The target, a [ribosomal protein bS18]-alanine N-acetyltransferase from a Cloacimonadota bacterium, or possibly one domain of it: MLTFRGIRKGDIERIVELEALCFEDPWPAEAFEIPDYQFSYVALEGDLIIGYIINIVALDEASIASIGIHPDFQRRGYASKLLRHTLRMFKEVGICKVFLDVRPSNRAARNLYLKHGFRYLGVRKGYYQSPPEDALVMAKIEGNNEIL

The starting binder, a 125-residue nanobody: QVQLVESGGGSVQAGGSLRLSCAASGKFDEIDAMGWFRQAPGKEREGVAALLLNPRITYYADSVKGRFTVSLDNAKNTVYLQMNSLKPEDTALYYCAAAEAVTDDVLGPEDYKYWGQGTQVTVSA

The two are predicted to dock like this:
């Protein structure tokens, strides 16, 4: 049974470990020392943290900075469940604009975001370095369910 | 560990009000949700109201929406259930519960690790 809770400072070492398992260019450990973990969550199976999502919230906007699921727990819909939980929490507190950056080459993440109502918004040239790649900017904006 | 002690139960006539209290002690900083549950004779335990602590969000069963209000006094680590417009169907043993993590079904009892002893609420016609 998959459960969710807010990130605690004691979770950071585990989250760094998950990041390194999920990505070829993981964040350096110090990047996870953000001032506020509000609206950032871990996903648990039993007592084991198997996934995380890091969000940065300001006013009615949020950015999804990173999301990861342990490789042995992927392809079970857990990323989708964690994202759905997060978006529900955002909606409950009036966050109506959610943004993210994603590698064009990361087709799994792009499909995940499209399924959850994110749309392509733009491109950030040269955003990623290892390997070099532009970022696709995606957004989910409340109250605009029509195709623009 | 977290210990939970309920109080405020009793008997009341239909249309009346009661306020339940749940005092929490121990490692409260590890709790992400508090809930009120009830069990009538011959029925399964059901979620009545819940409060997520980070961020603060309340949930209610459809059967009590508009009549019951859950709240938290952070200074006292005490959760309250204000029950108004009580009906005979609200008669049950009411439990306070706490969870370190929850599923999407915040009113589901399976997520809650810590439970009080319960307080009886009886509503007569």
């Amino acid at each position: 049974m998959l459960t969710f809770r807010g990130i605690r400072k004691g979770d950071i070492e585990r989250i760094v470990e998950l990041e390194a398992l999920c990505f070829e260019d993981p964040w350096p450990a110090e990047a996870f020392e953000i001032p506020d973990y509000q609206f950032s969550y871990v996903a648990l199976e039993g007592d084991l943290i198997i996934g995380y999502i890091i969000n940065i919230v300001a006013l009615d906007e949020a950015s999804i900075a990173s999301i990861g699921i342990h490789p042995d727990f992927q392809r079970r819909g857990y990323a989708s469940k964690l994202l759905r939980h997060t978006l529900r929490m955002f909606k409950e507190v009036g966050i109506c604009k959610v943004f993210l950056d994603v590698r064009p080459s990361n087709r799994a993440a792009r499909n995940l975001y499209l399924k959850h109502g994110f749309r392509y918004l733009g491109v950030r040239k040269g955003y990623y370095q290892s390997p070099p790649e532009d970022a696709l900017v995606m957004a989910k904006i409340e109250g605009n369910n029509e195709i623009l | 560990q977290v210990q939970l002690v309920e109080s405020g139960g009793g008997s009341v006539q239909a249309g009346g009000s009661l306020r339940l209290s749940c005092a929490a002690s121990g490692k409260f900083d590890e709790i992400d949700a508090m809930g009120w549950f009830r069990q009538a004779p011959g029925k399964e335990r059901e979620g009545v109201a819940a409060l997520l602590l980070n961020p603060r969000i309340t949930y209610y069963a459809d059967s009590v929406k508009g009549r019951f209000t859950v709240s938290l006094d952070n200074a006292k680590n005490t959760v309250y259930l204000q029950m108004n417009s009580l009906k005979p169907e609200d008669t049950a043993l009411y439990y306070c519960a706490a969870a370190e993590a929850v599923t999407d079904d915040v009113l589901g009892p399976e997520d809650y690790k810590y439970w009080g002893q319960g307080t009886q609420v009886t509503v007569s016609a």

The site spanned the target's N-terminal strand, nearby loops and a helix carrying Arg84, His85, Arg88, Met89, Glu92 and Val93. Of the nanobody's binding loops, CDR1 met target Arg5 and Arg8, CDR2 rested on the helix and target Phe39, and CDR3 paired with the strand while also reaching the helix. Numbering is sequential along each chain and follows no antibody scheme. All structures and binding effects here were inferred by computation, not observed.

The first step put valine in place of Pro55 and arginine in place of Tyr59, leaving predicted affinity about as it was. Binder Val55 kept the proline's contact with target Phe39 but lost Val93, while binder Arg59 formed a salt bridge with target Glu92, which the tyrosine had only grazed. The loss and gain may have cancelled. The starting design remained the current lead.

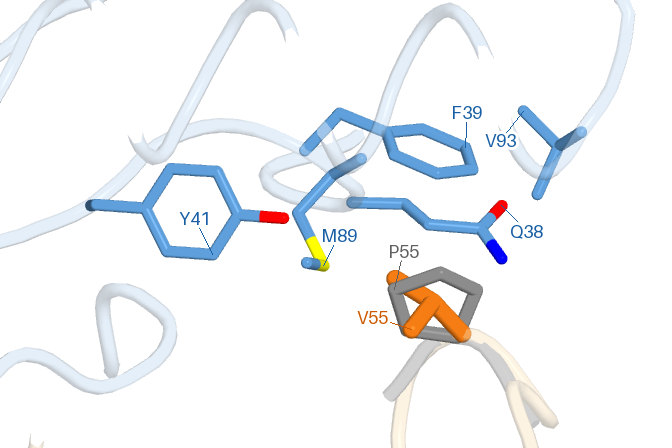
Valine (orange) in place of binder Pro55 (gray), with target Phe39, Met89 and Val93 (blue). These views use one predicted model apiece and draw its polar contacts as dashes; the text goes by what most predictions agree on, which may be fewer bonds.

Tyrosine in place of Asp32, with serine in place of Thr103, made for a better predicted binder. The aspartate had rested against target Arg5; the tyrosine also reached target Phe4 and hydrogen-bonded to His85, which lost its bond to binder Asp104. The serine loosened a contact with target Met1. A ring linking strand to helix seemed the likelier source of the gain, although neither edit was tested alone. Both were carried forward.

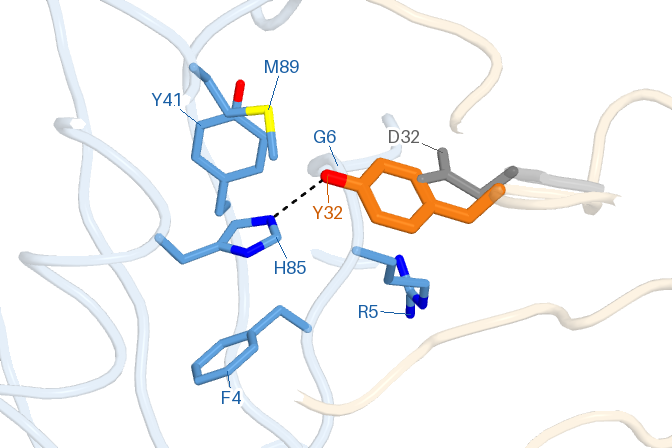
Tyrosine in place of binder Asp32, with target Phe4, Arg5 and His85.

Lysine in place of Tyr32, with glutamine in place of Glu100, was predicted to be highly detrimental. The variant could not be placed reliably on the target, so its contacts were unknown. The glutamate had only brushed target Arg5 and Arg8, but both edits made the binder more positive near these arginines, which may have compounded the loss of the tyrosine ring. Neither was kept.

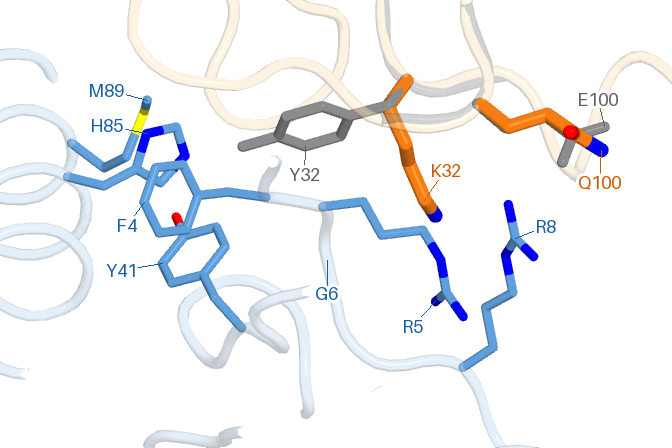
Lysine in place of binder Tyr32 and glutamine in place of Glu100, overlaid on the earlier pose, with target Arg5, Arg8 and His85.

Phenylalanine in place of Tyr59 and isoleucine in place of Val102 were roughly neutral for computed affinity. The phenylalanine lay against target Arg88 more fully than the tyrosine had. The isoleucine preserved the valine's backbone hydrogen bond to target Phe4, a bond that uses no side-chain atoms. Other contacts came and went, and the current lead stood.

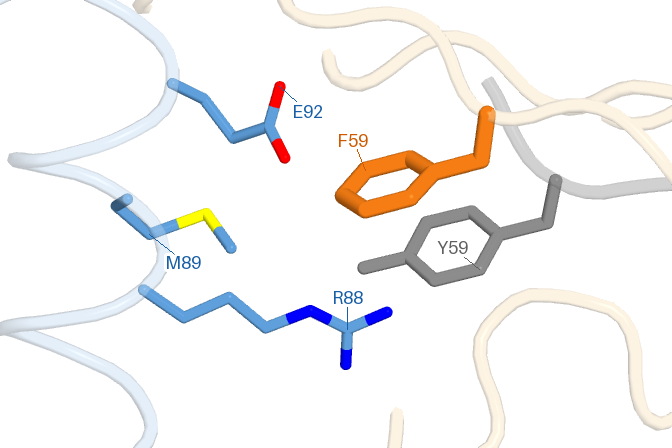
Phenylalanine in place of binder Tyr59, with target Arg88, Met89 and Glu92.

Introducing alanine in place of Asn54 and glutamate in place of Ile57 sharply decreased predicted affinity. No dependable complex emerged, and the pair was dropped. Alanine could not supply the asparagine's side-chain hydrogen bond to target Gln38. The isoleucine had leaned on target Met89 and Glu92, where a negative charge was probably unwelcome.

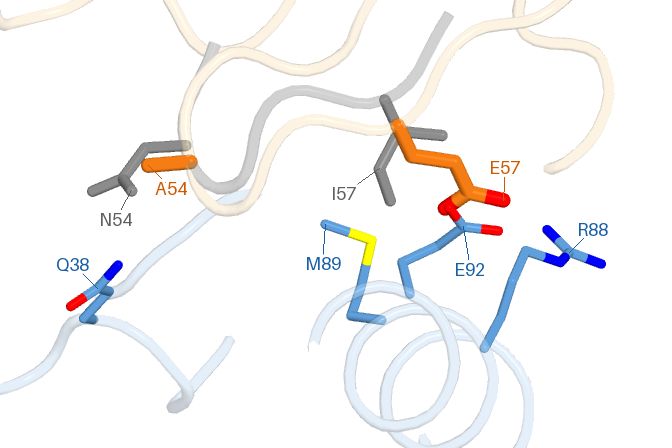
Alanine in place of binder Asn54 and glutamate in place of Ile57, with target Gln38, Met89 and Glu92.

With leucine in place of Ala101 and tyrosine in place of Val102, the binder was expected to fall far short of the current lead. The original residues had sat close along the target strand, alanine against Arg5 and valine bonded to Phe4. Larger side chains may have crowded this pairing, but the modelled arrangement was too uncertain to tell. Both edits were discarded.

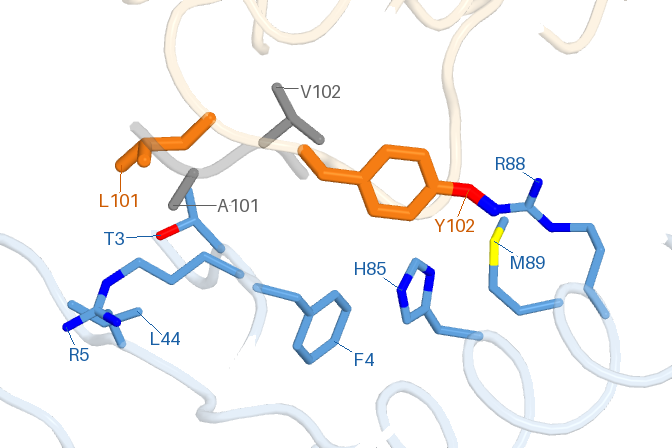
Leucine in place of binder Ala101 and tyrosine in place of Val102, with target Thr3, Phe4 and Arg5.

The next step, leucine in place of Tyr32 and phenylalanine in place of Ser103, greatly weakened predicted affinity. It yielded no trustworthy binding geometry and was set aside. Leucine lacked the hydroxyl that had bonded to target His85, and phenylalanine may have been too bulky where the serine had skimmed target Met1, Leu2 and Thr3.

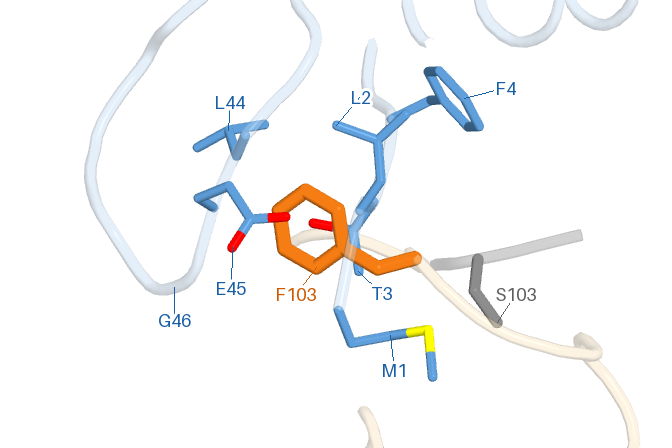
Phenylalanine in place of binder Ser103, overlaid on the earlier pose, with target Met1, Leu2 and Thr3.

Threonine in place of Ile57, with asparagine in place of Asp111, made for a better binder in the prediction. The threonine kept the contacts with target Met89 and Glu92, and a small, uncharged polar group may have suited that partly oily, partly charged surface. Binder residue 111 stayed at the fringe, near target Met1 and Thr3. Binder Asn54 traded its hydrogen bond to target Gln38 for one from its backbone to target Tyr41. These shifts did not clearly explain the gain. Both edits joined the current lead.

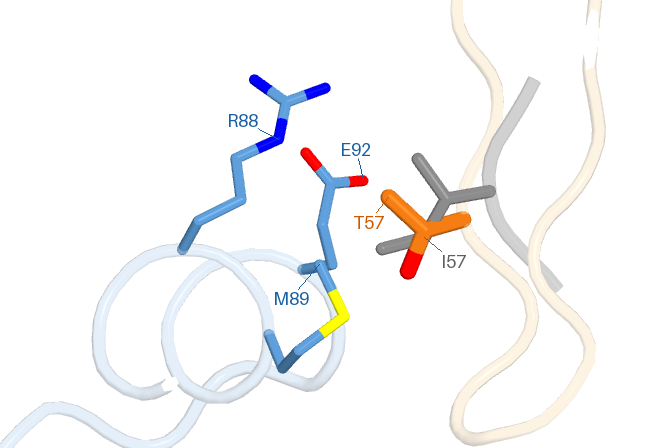
Threonine in place of binder Ile57, with target Arg88, Met89 and Glu92.

Aspartate in place of both Tyr32 and Pro55 was severely detrimental to computed binding. In the current lead, the tyrosine touched target Phe4, Arg5, Tyr41 and His85, and the proline covered target Phe39, Met89 and Val93. Burying carboxylates against such largely nonpolar surfaces would probably be costly. The variant had no reliable placement and was not kept.

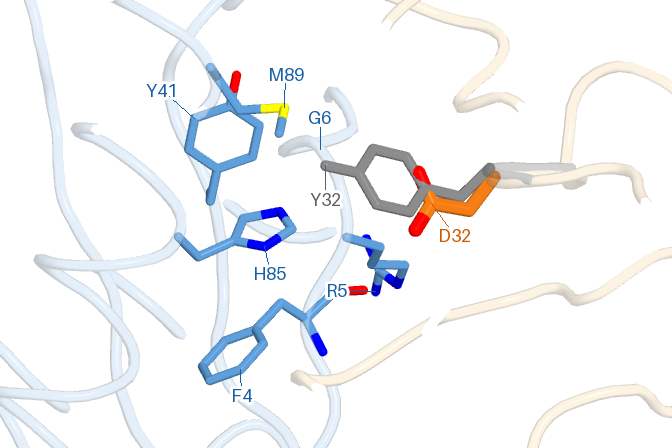
Aspartate in place of binder Tyr32, overlaid on the earlier pose, with target Phe4, Arg5, Tyr41 and His85.

Aspartate in place of Tyr32, this time with threonine in place of Pro55, greatly reduced predicted affinity. Of the old partners, the aspartate retained only target Arg5 and the threonine only target Met89. Hydrogen bonds from CDR2 to target Tyr41 and Arg88 also vanished. Thinner packing at both positions plausibly accounted for the drop, and the current lead held.

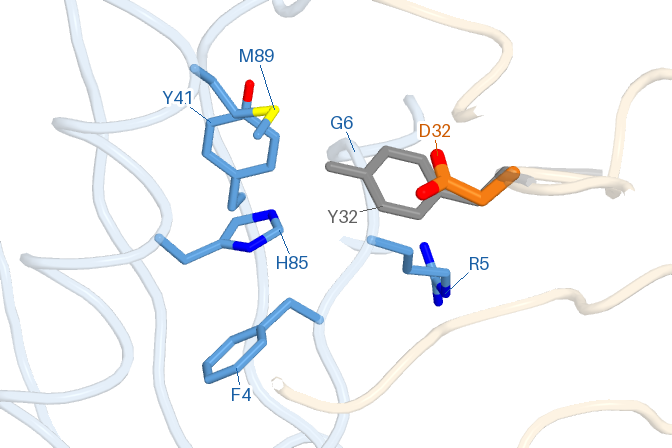
Aspartate in place of binder Tyr32, with target Phe4, Arg5, Tyr41 and His85.

Introducing lysine in place of Glu30 and serine in place of Val102 steeply decreased modelled affinity. Both positions kept their backbone hydrogen bonds, to target Arg8 and Phe4 respectively, but binder Tyr59 lost a hydrogen bond to target Arg88 and binder Glu110 left target Met1. The lysine may have repelled the target's Arg8, and serine favors a strand conformation less than valine does. Neither edit survived.

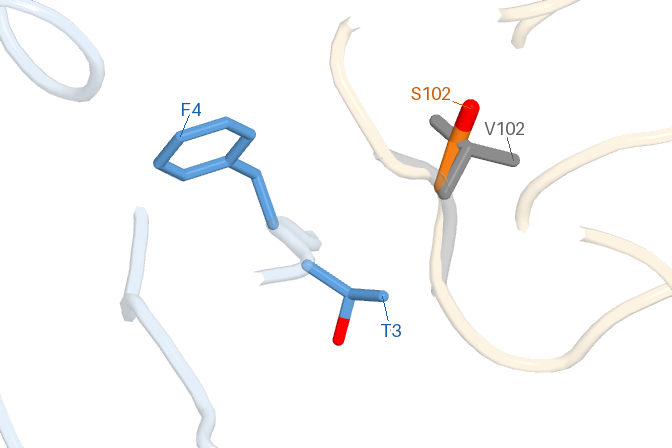
Serine in place of binder Val102, with target Thr3 and Phe4.

With methionine in place of Leu52 and serine in place of Val102, the binder was predicted to trail the current lead by a wide margin. The methionine gave up the leucine's contact with target Met89 and scarcely reached His85. The serine kept the backbone bond, yet the same contacts with target Arg88 and Met1 disappeared again. That repetition cast suspicion on the serine without isolating it. The pair was dropped.

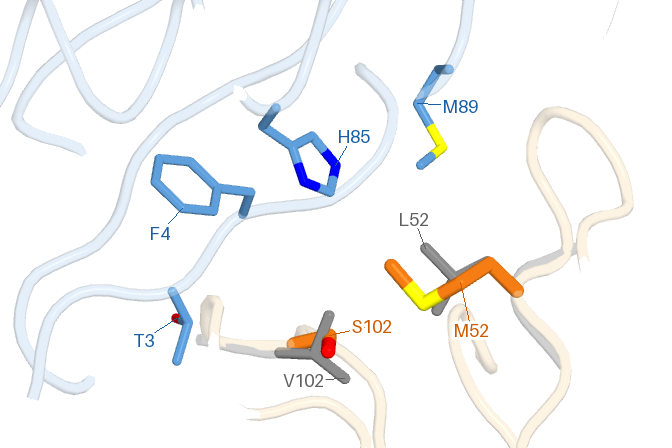
Methionine in place of binder Leu52 and serine in place of Val102, with target Phe4, His85 and Met89.

Isoleucine in place of Tyr32, with phenylalanine in place of Val102, weakened predicted affinity. The isoleucine held only target Arg5 among the tyrosine's partners, and CDR2 lost contacts with target Gln38, Phe39 and Tyr41. The phenylalanine kept the backbone bond and reached target His85, and binder Glu30 gained a salt bridge to target Arg8, apparently without making up the difference. The current lead was unchanged.

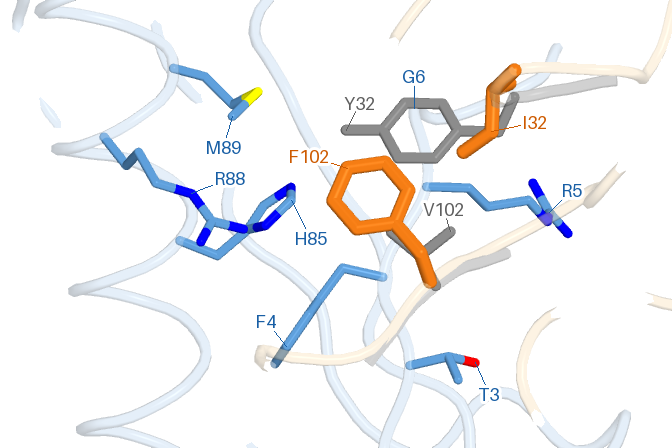
Isoleucine in place of binder Tyr32 and phenylalanine in place of Val102, with target Phe4, Arg5 and His85.

Tyrosine in place of Pro55 and isoleucine in place of Val102 made for a worse predicted binder. The new tyrosine hydrogen-bonded to target Tyr41 and the Gln38 backbone but lost Val93. The isoleucine now touched target His85, while binder Tyr32 lost its packing against target Phe4 and His85. The added contacts may therefore have displaced more useful ones, and neither edit was retained.

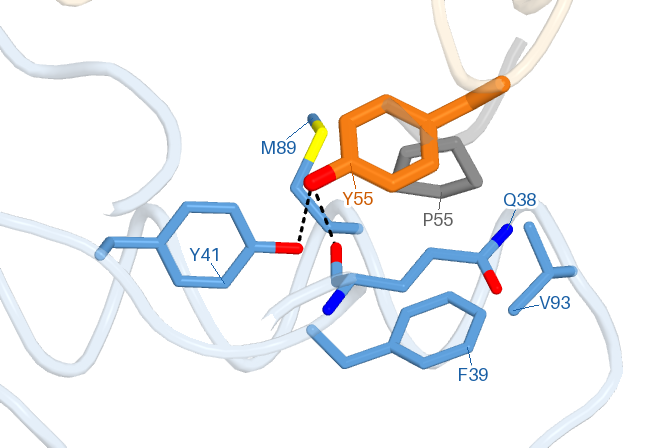
Tyrosine in place of binder Pro55, with target Gln38, Phe39, Tyr41 and Val93.

Serine in place of Glu30, with alanine in place of Ser103, was detrimental to computed binding. Binder Ser30 kept the backbone hydrogen bond to target Arg8 but no longer lay against that residue, while the alanine touched target Met1 as its predecessor had. Removing an acidic side chain beside the arginine was one plausible cost. These edits were also left behind.

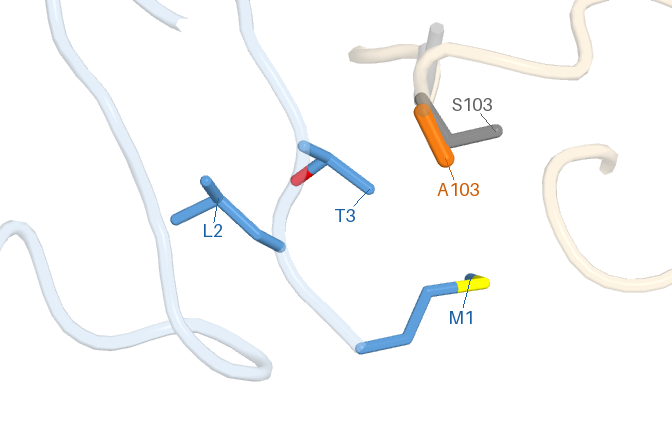
Alanine in place of binder Ser103, with target Met1, Leu2 and Thr3.

Aspartate in place of both Glu30 and Tyr59 was about neutral with respect to predicted affinity. Binder Asp30 preserved the negative charge and the contacts with target Arg8. Binder Asp59 exchanged the tyrosine's packing and hydrogen bond with target Arg88 for a salt bridge, seemingly an even trade. The current lead stayed.

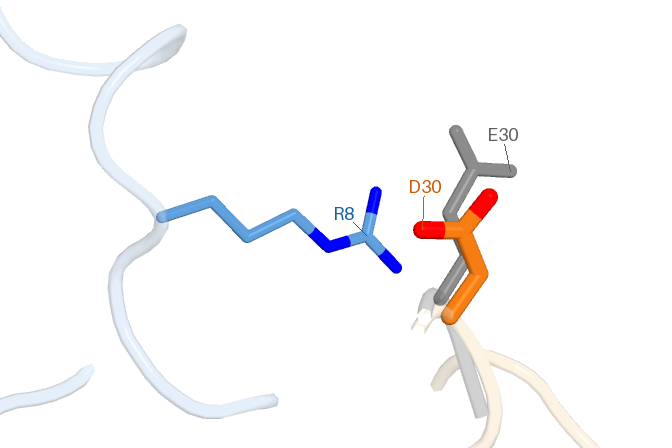
Aspartate in place of binder Glu30, with target Arg8.

Introducing methionine in place of Pro55 and glutamate in place of Asp104 increased predicted affinity. The flexible methionine kept target Phe39, Met89 and Val93 covered and extended to Gln38 and Glu92. The aspartate, salt-bridged to the helix in the starting design, by now only grazed target Phe4 and Lys81; the longer glutamate lay against Lys81 and formed a salt bridge with target Arg84. Extra reach may have helped at either position, and both edits were carried forward.

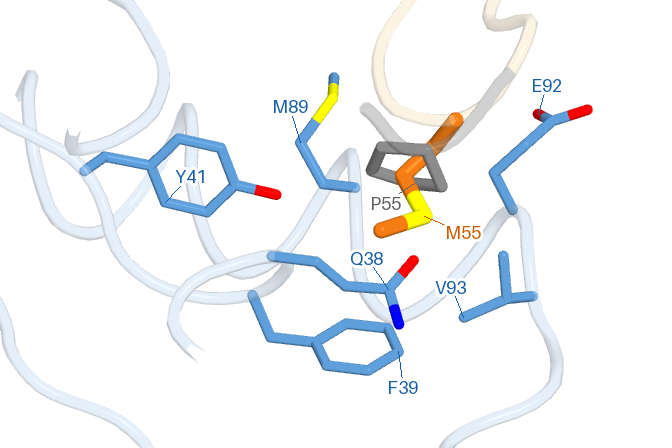
Methionine in place of binder Pro55, with target Gln38, Phe39, Met89, Glu92 and Val93.

With arginine in place of Tyr32 and asparagine in place of Ala101, the binder was expected to underperform the current lead badly. No credible bound arrangement was found, and the edits were dropped. Both original residues had rested on target Arg5, so charge repulsion from the new arginine, lost ring contacts or crowding by the asparagine could each have contributed.

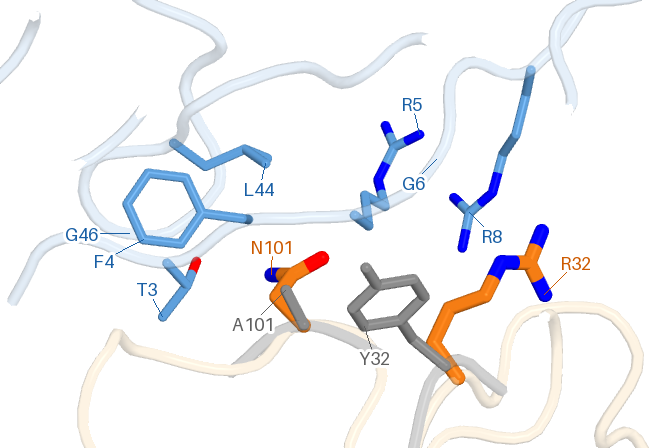
Arginine in place of binder Tyr32 and asparagine in place of Ala101, with target Phe4, Arg5 and Arg8.

The best design carried the new residues Tyr32, Met55, Thr57, Ser103, Glu104 and Asn111, and was predicted to bind far better than the start, with a confidently modelled interface: QVQLVESGGGSVQAGGSLRLSCAASGKFDEIYAMGWFRQAPGKEREGVAALLLNMRTTYYADSVKGRFTVSLDNAKNTVYLQMNSLKPEDTALYYCAAAEAVSEDVLGPENYKYWGQGTQVTVSA

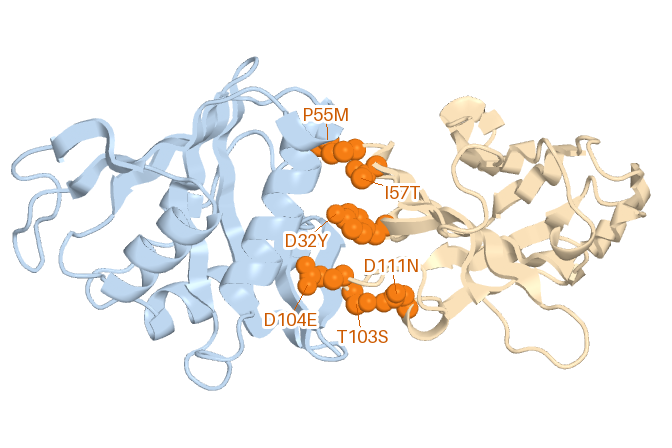
The whole final complex, with the target pale blue, the binder pale orange and side chains that differ from the start as orange spheres.

Taken together, the predictions favored a binder that held both the target's strand and its helix, although paired edits left each position's share an inference. In CDR1, they favored tyrosine at 32, spanning target Phe4, Arg5 and His85; every variant that replaced it fared worse. An acidic residue at binder position 30 suited target Arg8.

In CDR2, they favored leucine at 52 and a flexible hydrophobic side chain at 55 over the target's Phe39, Met89 and Val93 patch, flanked by uncharged polar residues, binder Asn54 and Thr57. Binder position 59 appeared tolerant of rings and of either charge. In CDR3, they favored small residues at 101 and 103, a strand-forming residue such as valine at 102 for backbone pairing with target Phe4, and glutamate at 104 to reach target Arg84.

The binder changes to avoid, by these predictions, were added positive charge near target Arg5 and Arg8, acidic side chains at 55 or 57, serine at 102, and bulky aromatic rings at 102 or 103.